User: One residue stands out at this site: a phenylalanine, third in the target's chain, whose aromatic ring sits on a helix within a binder's reach. The target is the Fe-S cluster assembly protein HesB from Paenibacillaceae.
Target sequence: MDFKMISKNAQYAAEDVLKSHIETAYRAAVGDDACEVSIASAIFDKDGVSFKAIALIFDQGGTIDFTGLIDFDLNVMLLLPEG
Starting design, a 94-residue minibinder: KKKKKKYDDDDWRVIKIDNEDSDDEENRNVKIILRIIKAILEVEDDEDDKKAVKKLKKVLKDLQKEFGLSDRSMKAAEILKEILNALEKSEKKD

Backbone model:
């Protein structure tokens, strides 16, 4: 039984749905709905999910790289650059 | 270039967003998928595949019961059924 392959397939499915959750958390944290978030990478482990994400800012046309942690109850900790 | 690692919390804005809405179907779907992944990761360390398959199957069946997934068509239920089918096929081959 290839547990790594099964885990990877489930992780891909999780990333599809985590994108919206992270986007909602980012928008709430910065107070700006005019952005779209994508996941650059995610590491799944027994304690939760560590991720790197990119926010596309519509008004300025730039991007902001950030990281975070999500636990298995979907509580999010965002690590945002200063400013 | 001698850029030292920055102190924690001084160079980052740390913002915590608690998950308050567990009734949302999308929220529940994501939670269940993550618990499936957690269960898989917890058995990866077992060197005995037959033991790992049994443990994972039991945990996933318990999860299926806890959230009533047998009769649902949500993404988490589909993933869980696929994994359970694969685990049962693995047991029959042995």
């Amino acid at each position: 039984m290839d547990f790594k392959m099964i885990s990877k397939n489930a992780q891909y499915a999780a990333e599809d749905v985590l994108k919206s959750h992270i986007e909602t958390a980012y928008r709430a944290a910065v107070g700006d709905d005019a952005c779209e978030v994508s996941i650059a990478s995610a590491i799944f482990d027994k304690d939760g999910v560590s991720f790197k994400a990119i926010a596309l800012i519509f008004d300025q046309g730039g991007t902001i790289d950030f990281t975070g942690l999500i636990d298995f109850d979907l509580n999010v900790m965002l690590l945002l650059p200063e400013g | 270039k001698k850029k030292k690692k920055k102190y924690d919390d001084d160079d980052w804005r740390v913002i915590k967003i608690d998950n308050e809405d567990s009734d949302d179907e999308e929220n529940r779907n994501v939670k269940i998928i993550l618990r499936i992944i957690k269960a898989i990761l917890e058995v990866e360390d077992d060197e005995d595949d037959k033991k790992a398959v049994k443990k994972l199957k039991k945990v996933l069946k318990d999860l299926q019961k806890e959230f009533g997934l047998s009769d649902r068509s949500m993404k988490a239920a589909e993933i869980l059924k696929e994994i359970l089918n694969a685990l049962e096929k693995s047991e029959k081959k042995d």
How does this binder engage the target, and how are changes to it judged?

Advisor: Structures and outcomes here are all computed, not measured; whether a change helps, hurts or leaves binding alone is a calculation's verdict. In the starting model, binder strand 1 pairs with a target strand: R13, I15 and I17 make backbone hydrogen bonds with the target's L80, L78 and V76. Binder helix 1 lies across target residues A14, L18, F44 and F72. Binder helices 2 and 3 cover the target's M1, F3 and I6. This design is the first reference.

User: Take A86Q, on binder helix 3. Would you keep that variant or drop it?

Advisor: Either way; predicted binding doesn't shift, so the reference stays. A86 sits at the edge of the site, just grazing the target's M1. Q86 does the same and also brushes I6. A longer, polar side chain probably costs little where contact is this light.

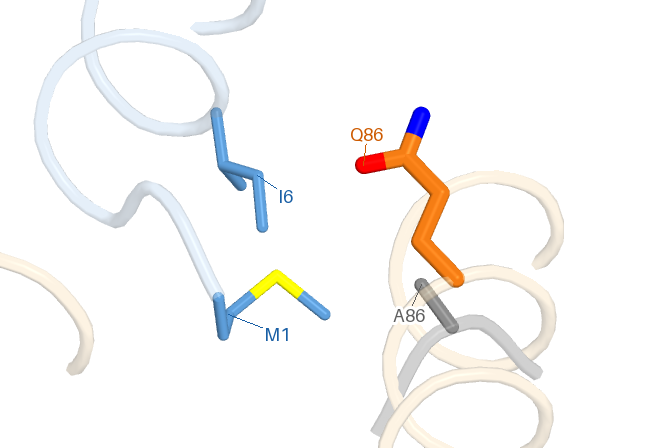
A86Q beside target residues M1 and I6, with the old side chain gray, the new one orange and the target blue. Throughout, dashed lines are the polar contacts of just the one model drawn; the text counts only contacts that most of the models share.

User: Next is L34M/K38R/L56W, two changes on helix 1 and one on helix 2. Does this candidate bind more tightly than the reference?

Advisor: No, less tightly, by prediction, so it is set aside. L34 rests on the target's L18, F44 and F72; M34 keeps L18 and F72 but swaps F44 for V49. R38 stays on F72 as K38 does, and W56 stays on F3 as L56 does. Nearby, I37 loses Q11 and I40 loses I6, though I37 gains A14. The contacts don't show which change is to blame.

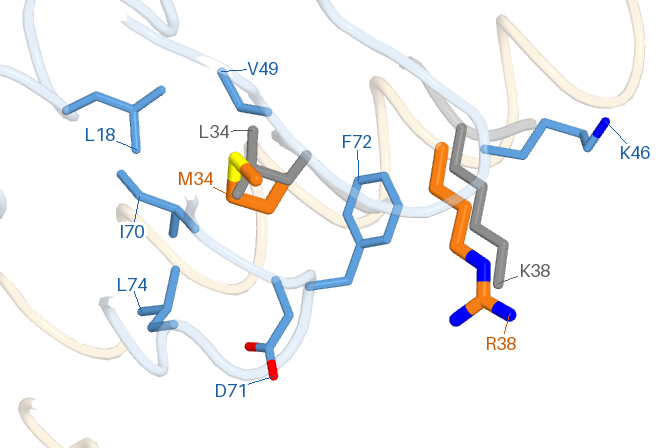
L34M and K38R near target residues L18, V49, F72 and L74.

User: Now K38R by itself. What is its effect on affinity for the target?

Advisor: No discernible effect on predicted affinity; the reference stands. K38 lies along the target's F72, and R38 does too. Both side chains are long and positively charged, which probably explains the tie. It also makes K38R an unlikely sole culprit in the previous candidate.

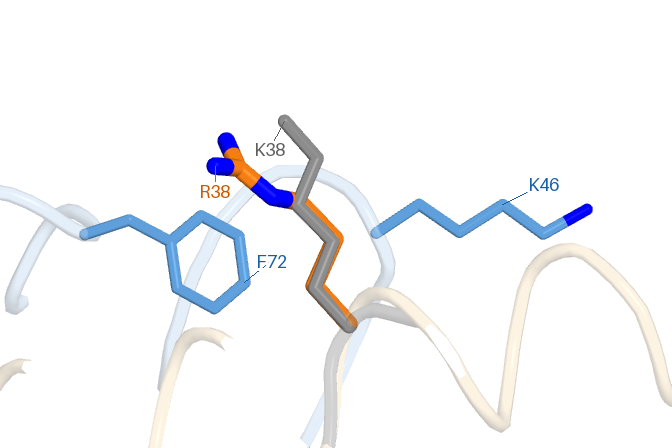
K38R near target residues K46 and F72.

User: What verdict would you give I37R/V43L, both on helix 1?

Advisor: Strongly unfavourable; modelled binding goes far down, and the candidate is dropped. I37 sits against the target's A10, Q11 and F44, while V43 touches F3. With both changes, the model no longer places the binder reliably, so there are no new contacts to compare. A charged arginine in place of a greasy isoleucine is the likelier problem, but the pair is not separated.

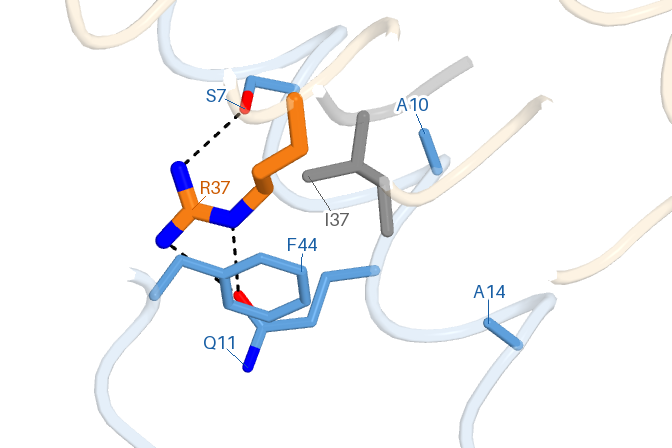
I37R near target residues A10, Q11, A14 and F44.

User: Would you keep or drop N27D/V43N/L87Q, with two changes on helix 1 and one on helix 3?

Advisor: Drop it; binding is predicted to suffer. D27 settles on the target's L74, which N27 only skims. N43 stays on F3, and Q87 keeps L87's contact with M1 and adds I6. Elsewhere I40 lets go of I6 and V53 of M1. Two nonpolar side chains become polar beside a greasy patch, a plausible reason, though no single change can be blamed.

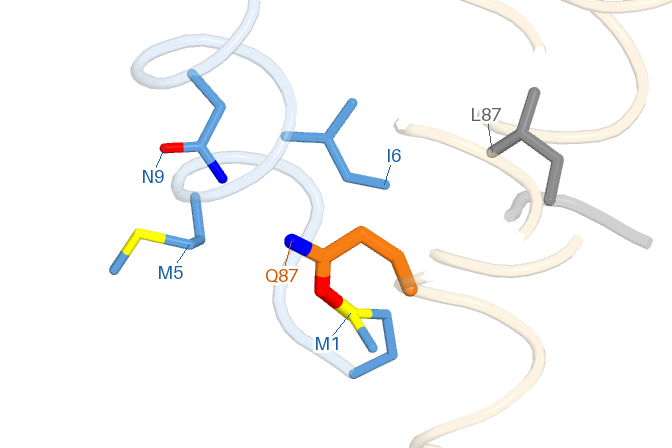
L87Q near target residues M1 and I6, with the old binder laid onto the new pose.

User: Does K38R/D45S, which pairs helix 1 with the loop after it, bind more tightly than the reference?

Advisor: Just as tightly, according to the model, so the reference is unchanged. D45 forms a salt bridge with the target's K46, and S45 has no lasting contact. R38 still covers F72 and now also reaches K46, while V53 loses F3. The salt bridge looks dispensable here, perhaps because it lies at the rim.

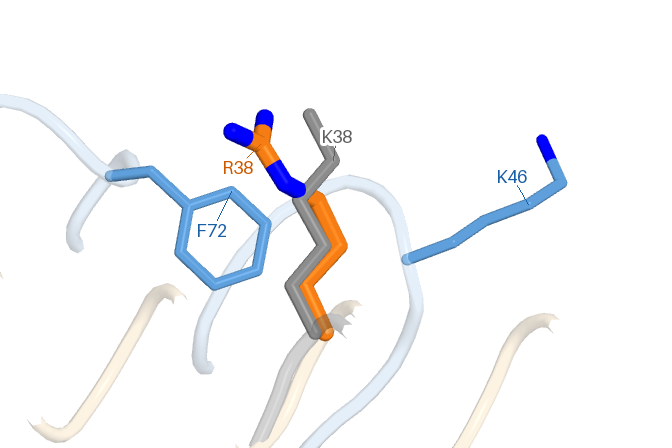
K38R near target residues K46 and F72.

User: Consider L41V on helix 1 with S90L near the end of helix 3. How does affinity respond?

Advisor: Predicted affinity increases, and both changes carry forward into a new reference. V41 keeps L41's contacts with the target's F44 and D45. S90 only grazes M1, whereas L90 lies against D2 and F3. Extra nonpolar cover on F3 is a likely contributor, but the two changes are never tested apart.

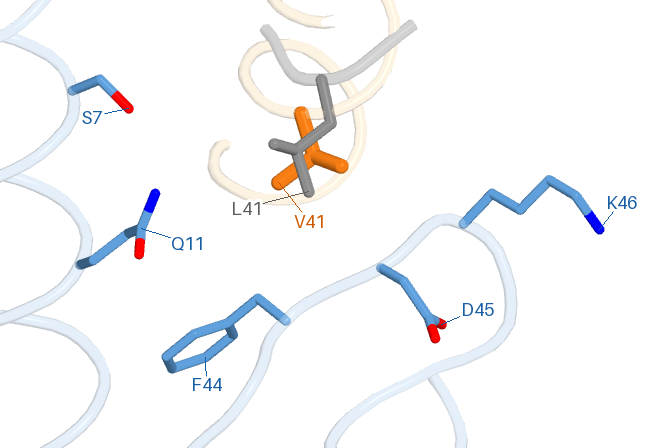
L41V near target residues F44, D45 and K46.

User: On that reference, what is your verdict on N19Y/L34V/I83L, spanning a loop, helix 1 and helix 3?

Advisor: Neutral; computed binding is flat, and nothing carries over. N19's side chain bonds to the backbone of the target's D73, and its own backbone bonds to N75. Y19 instead hydrogen-bonds to H21 and rests on L74. V34 gives up L18 but holds F72 and L74; L83 sits on A10. The whole pose shifts, and R13 and I15 lose their backbone bonds to L80 and L78. The contacts don't explain why the result is level.

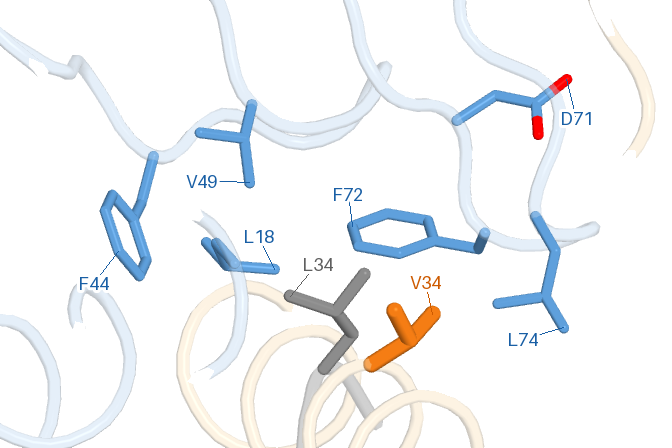
L34V near target residues L18, F72 and L74.

User: Would you keep or drop W12K/I33V/L34M, one change on strand 1 and two on helix 1?

Advisor: Keep it; binding is predicted to improve, and all three changes join the reference. W12 lies on the target's L79, while K12 hovers near L80, P81 and E82. V33 holds A14 and V17 and adds L18. M34 keeps L34's contacts with L18, F72 and L74 and adds V49 and I70. N19 loses its side-chain bond to D73. M34's wider nonpolar contact may help, but the credit belongs to the trio.

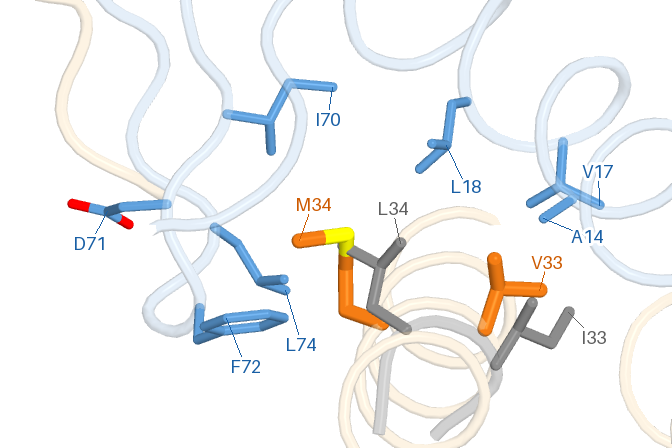
L34M and I33V near target residues A14, V17, L18, I70, F72 and L74.

User: Does D9R/I17V/I83V, in a loop, strand 1 and helix 3, bind more tightly than this reference?

Advisor: Just as tightly, by prediction; the reference stays. D9 sits beside the target's E82, another negative charge, and R9 finds no stable contact. V17 gives up A29 but keeps A25 and the backbone bond with V76. V83 stays on A10, as I83 does. Both hydrophobic swaps are conservative, which fits a level result.

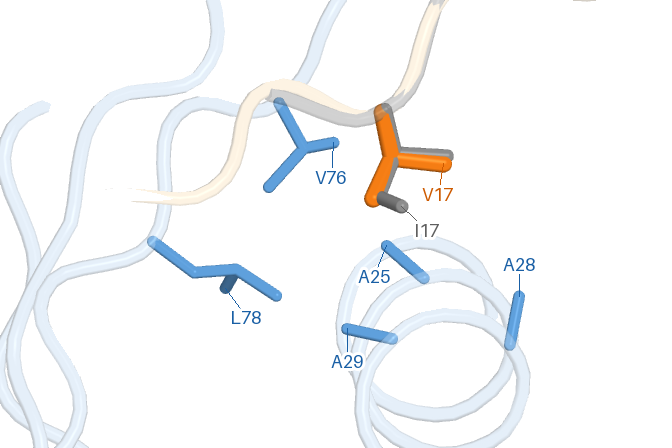
I17V near target residues A25, A28, A29 and V76.

User: K38R again, now on the updated reference. What does it do to affinity?

Advisor: No discernible effect in the model, so K38 remains. Either side chain covers the target's F72. Around it, V43 picks up F3 while D49 lets it go. Keeping the positive charge probably keeps the balance.

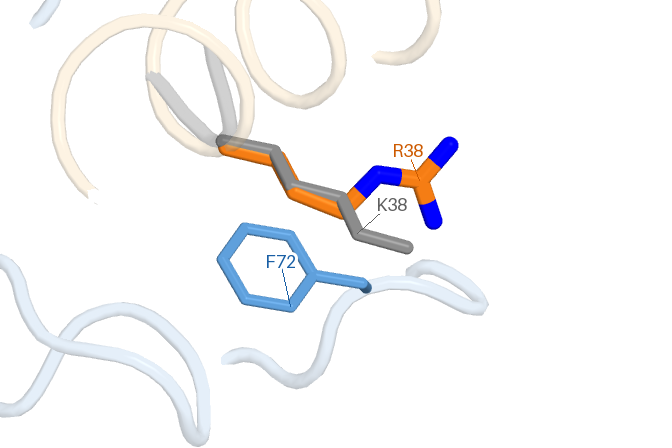
K38R near target residue F72.

User: What verdict for I83L alone, on helix 3?

Advisor: Neutral; predicted binding is flat, and I83 stays. Both side chains rest on the target's A10. They are similar in size and equally greasy, so a tie is unsurprising.

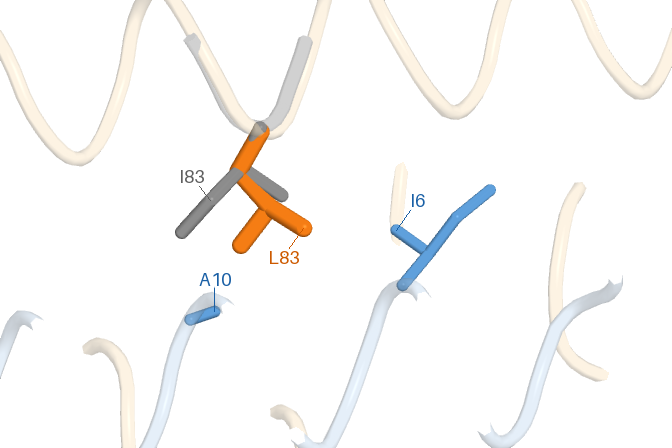
I83L near target residues I6 and A10.

User: Would you keep or drop K6F, in the loop ahead of strand 1?

Advisor: Either way; modelled binding doesn't shift, and the reference keeps K6. K6 has no lasting contact, while F6 lands on the target's M77. That new nonpolar contact is apparently too peripheral to matter.

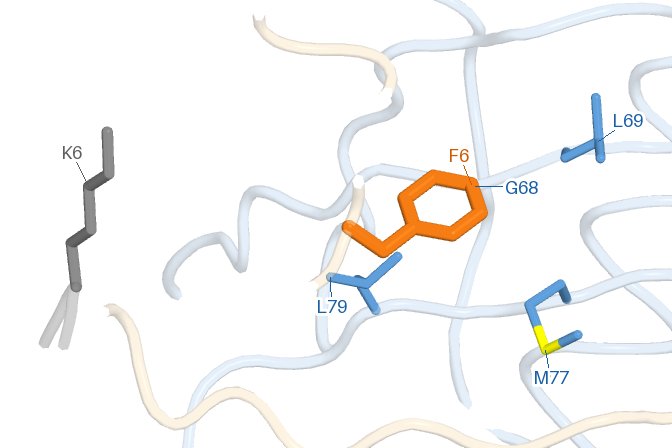
K6F near target residues M77 and L79, with the old binder laid onto the new pose.

User: And E26Q, early in helix 1: does it bind more tightly than the reference?

Advisor: Just as tightly, the prediction says, so E26 stays. E26 skirts the target's S20, H21 and T24; Q26 forms a hydrogen bond with T24. Removing a negative charge and gaining that bond makes no visible difference, perhaps because the spot is marginal.

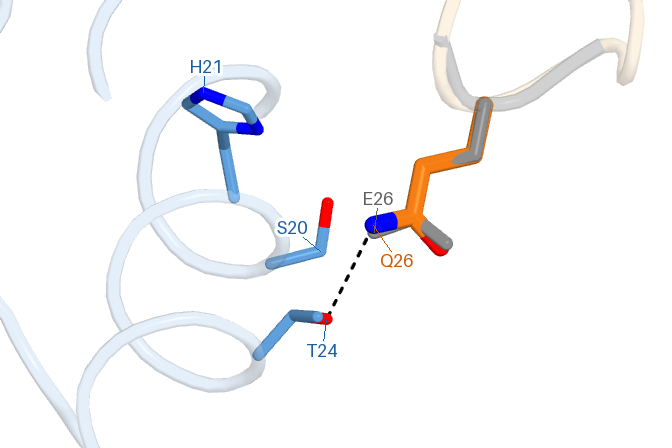
E26Q near target residues S20, H21 and T24.

User: How does D18R/L56W, in a loop and on helix 2, affect affinity?

Advisor: Predicted affinity decreases, and the candidate is rejected. R18 stays at the fringe of the target's N75, just like D18. W56 keeps L56's place on F3 and adds I6 and S7. Those added contacts don't explain the loss; tryptophan's bulk may fit poorly, but D18R is not ruled out.

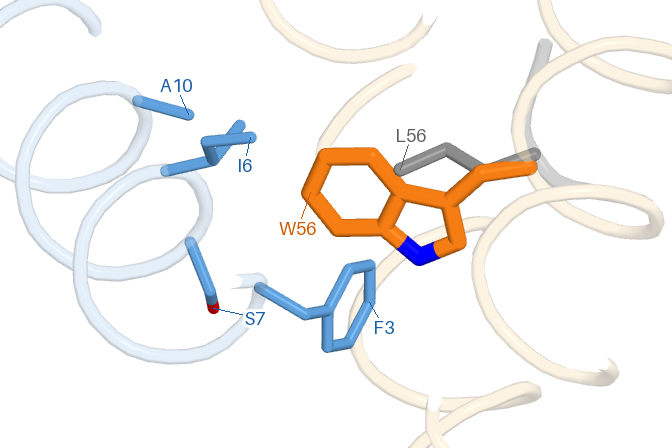
L56W near target residues F3, I6 and S7.

User: What is your verdict on D49E/A52K, both on helix 2?

Advisor: Neutral; binding is predicted to stay flat, and neither change is adopted. Both new side chains still touch the target's F3, as the old ones do. Strand residue K16 loses M77. D49E preserves the negative charge, and K52 is probably long enough to keep its charge away from the ring.

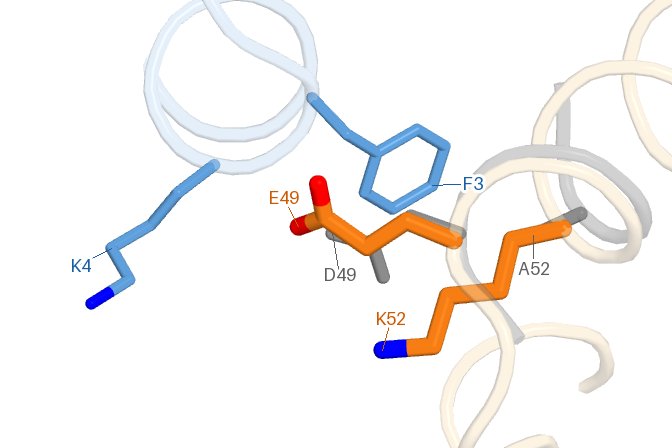
D49E and A52K near target residues F3 and K4.

User: Would you keep or drop V33A, on helix 1?

Advisor: Keep it; predicted binding improves, and A33 enters the reference. V33 touches the target's A14, V17 and L18, and so does the smaller A33. Around it, I17 gains A28, N27 gains L74 and M34 gains G48, while M34 loses L18 and L74. A smaller side chain may let the helices fit better. As the only change, V33A earns the credit itself.

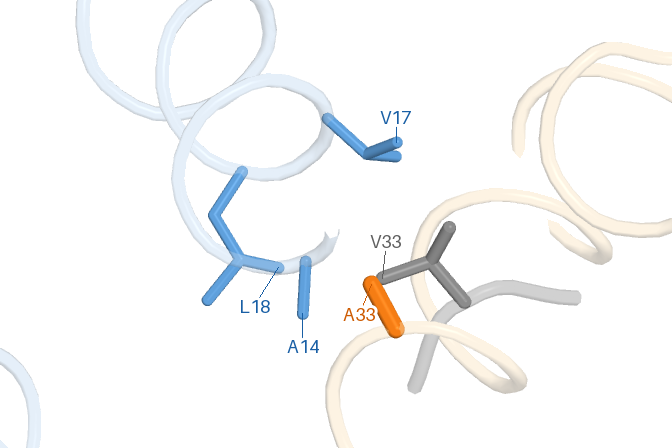
V33A near target residues A14, V17 and L18.

User: With A33 in place, does K38R bind more tightly than the reference?

Advisor: Just as tightly, by prediction, so K38 stays. In this pose K38 lies on the target's F44 rather than F72, and R38 does the same. The two long, positive side chains again look interchangeable.

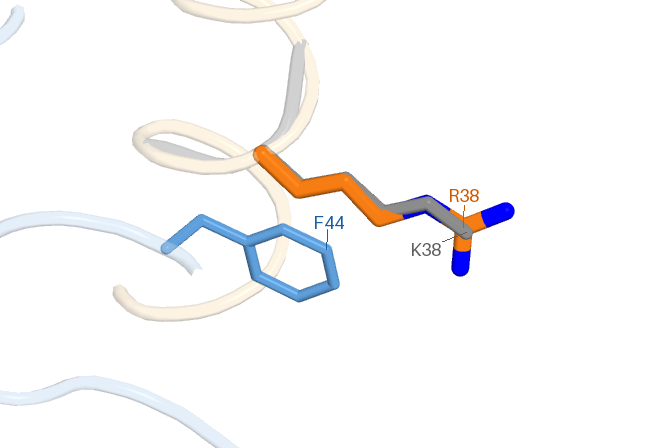
K38R near target residue F44.

User: Which design is best overall, and what does it teach about this target?

Advisor: The best is the reference carrying W12K, I33A, L34M, L41V and S90L, predicted to bind far better than the start.
Final design: KKKKKKYDDDDKRVIKIDNEDSDDEENRNVKIAMRIIKAIVEVEDDEDDKKAVKKLKKVLKDLQKEFGLSDRSMKAAEILKEILNALEKLEKKD

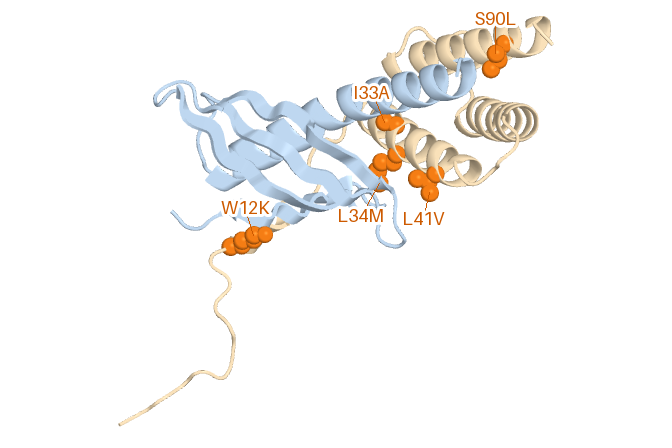
The whole final complex, with the target pale blue, the binder pale orange and the side chains that differ from the start as orange spheres.

User: So what does this target want from a binder?

Advisor: The predictions favor three things. First, an edge strand: R13, I15 and I17 pair with the target's L80, L78 and V76 in the final model. I17V is tolerated within a group, and one shifted pose loses two of these bonds without a predicted penalty, so the pairing isn't proven essential.

Second, a nonpolar helix 1. Position 33 wants a small side chain against A14, V17 and L18; alanine beats valine there in a direct test. Position 34 suits methionine near V49, I70 and F72, though L34M appears in both a winning and a losing group. Keep isoleucine at 37, since arginine there coincides with the largest predicted loss, alongside V43L. At 38, lysine and arginine are equivalent.

Third, greasy cover for F3 and its neighbours M1 and I6. L90 probably helps, though it arrives with L41V. Leucine is the safer choice at 56, because tryptophan appears in two losing groups, and at 87, where glutamine appears in one. Position 83 accepts isoleucine, leucine or, within a group, valine.

Avoid putting charge or polarity into the nonpolar core, and don't chase contacts for their own sake: F6, Q26 and W56 all gain some without a predicted benefit. Rim positions such as 26, 45 and 86 tolerate change, so they offer little leverage.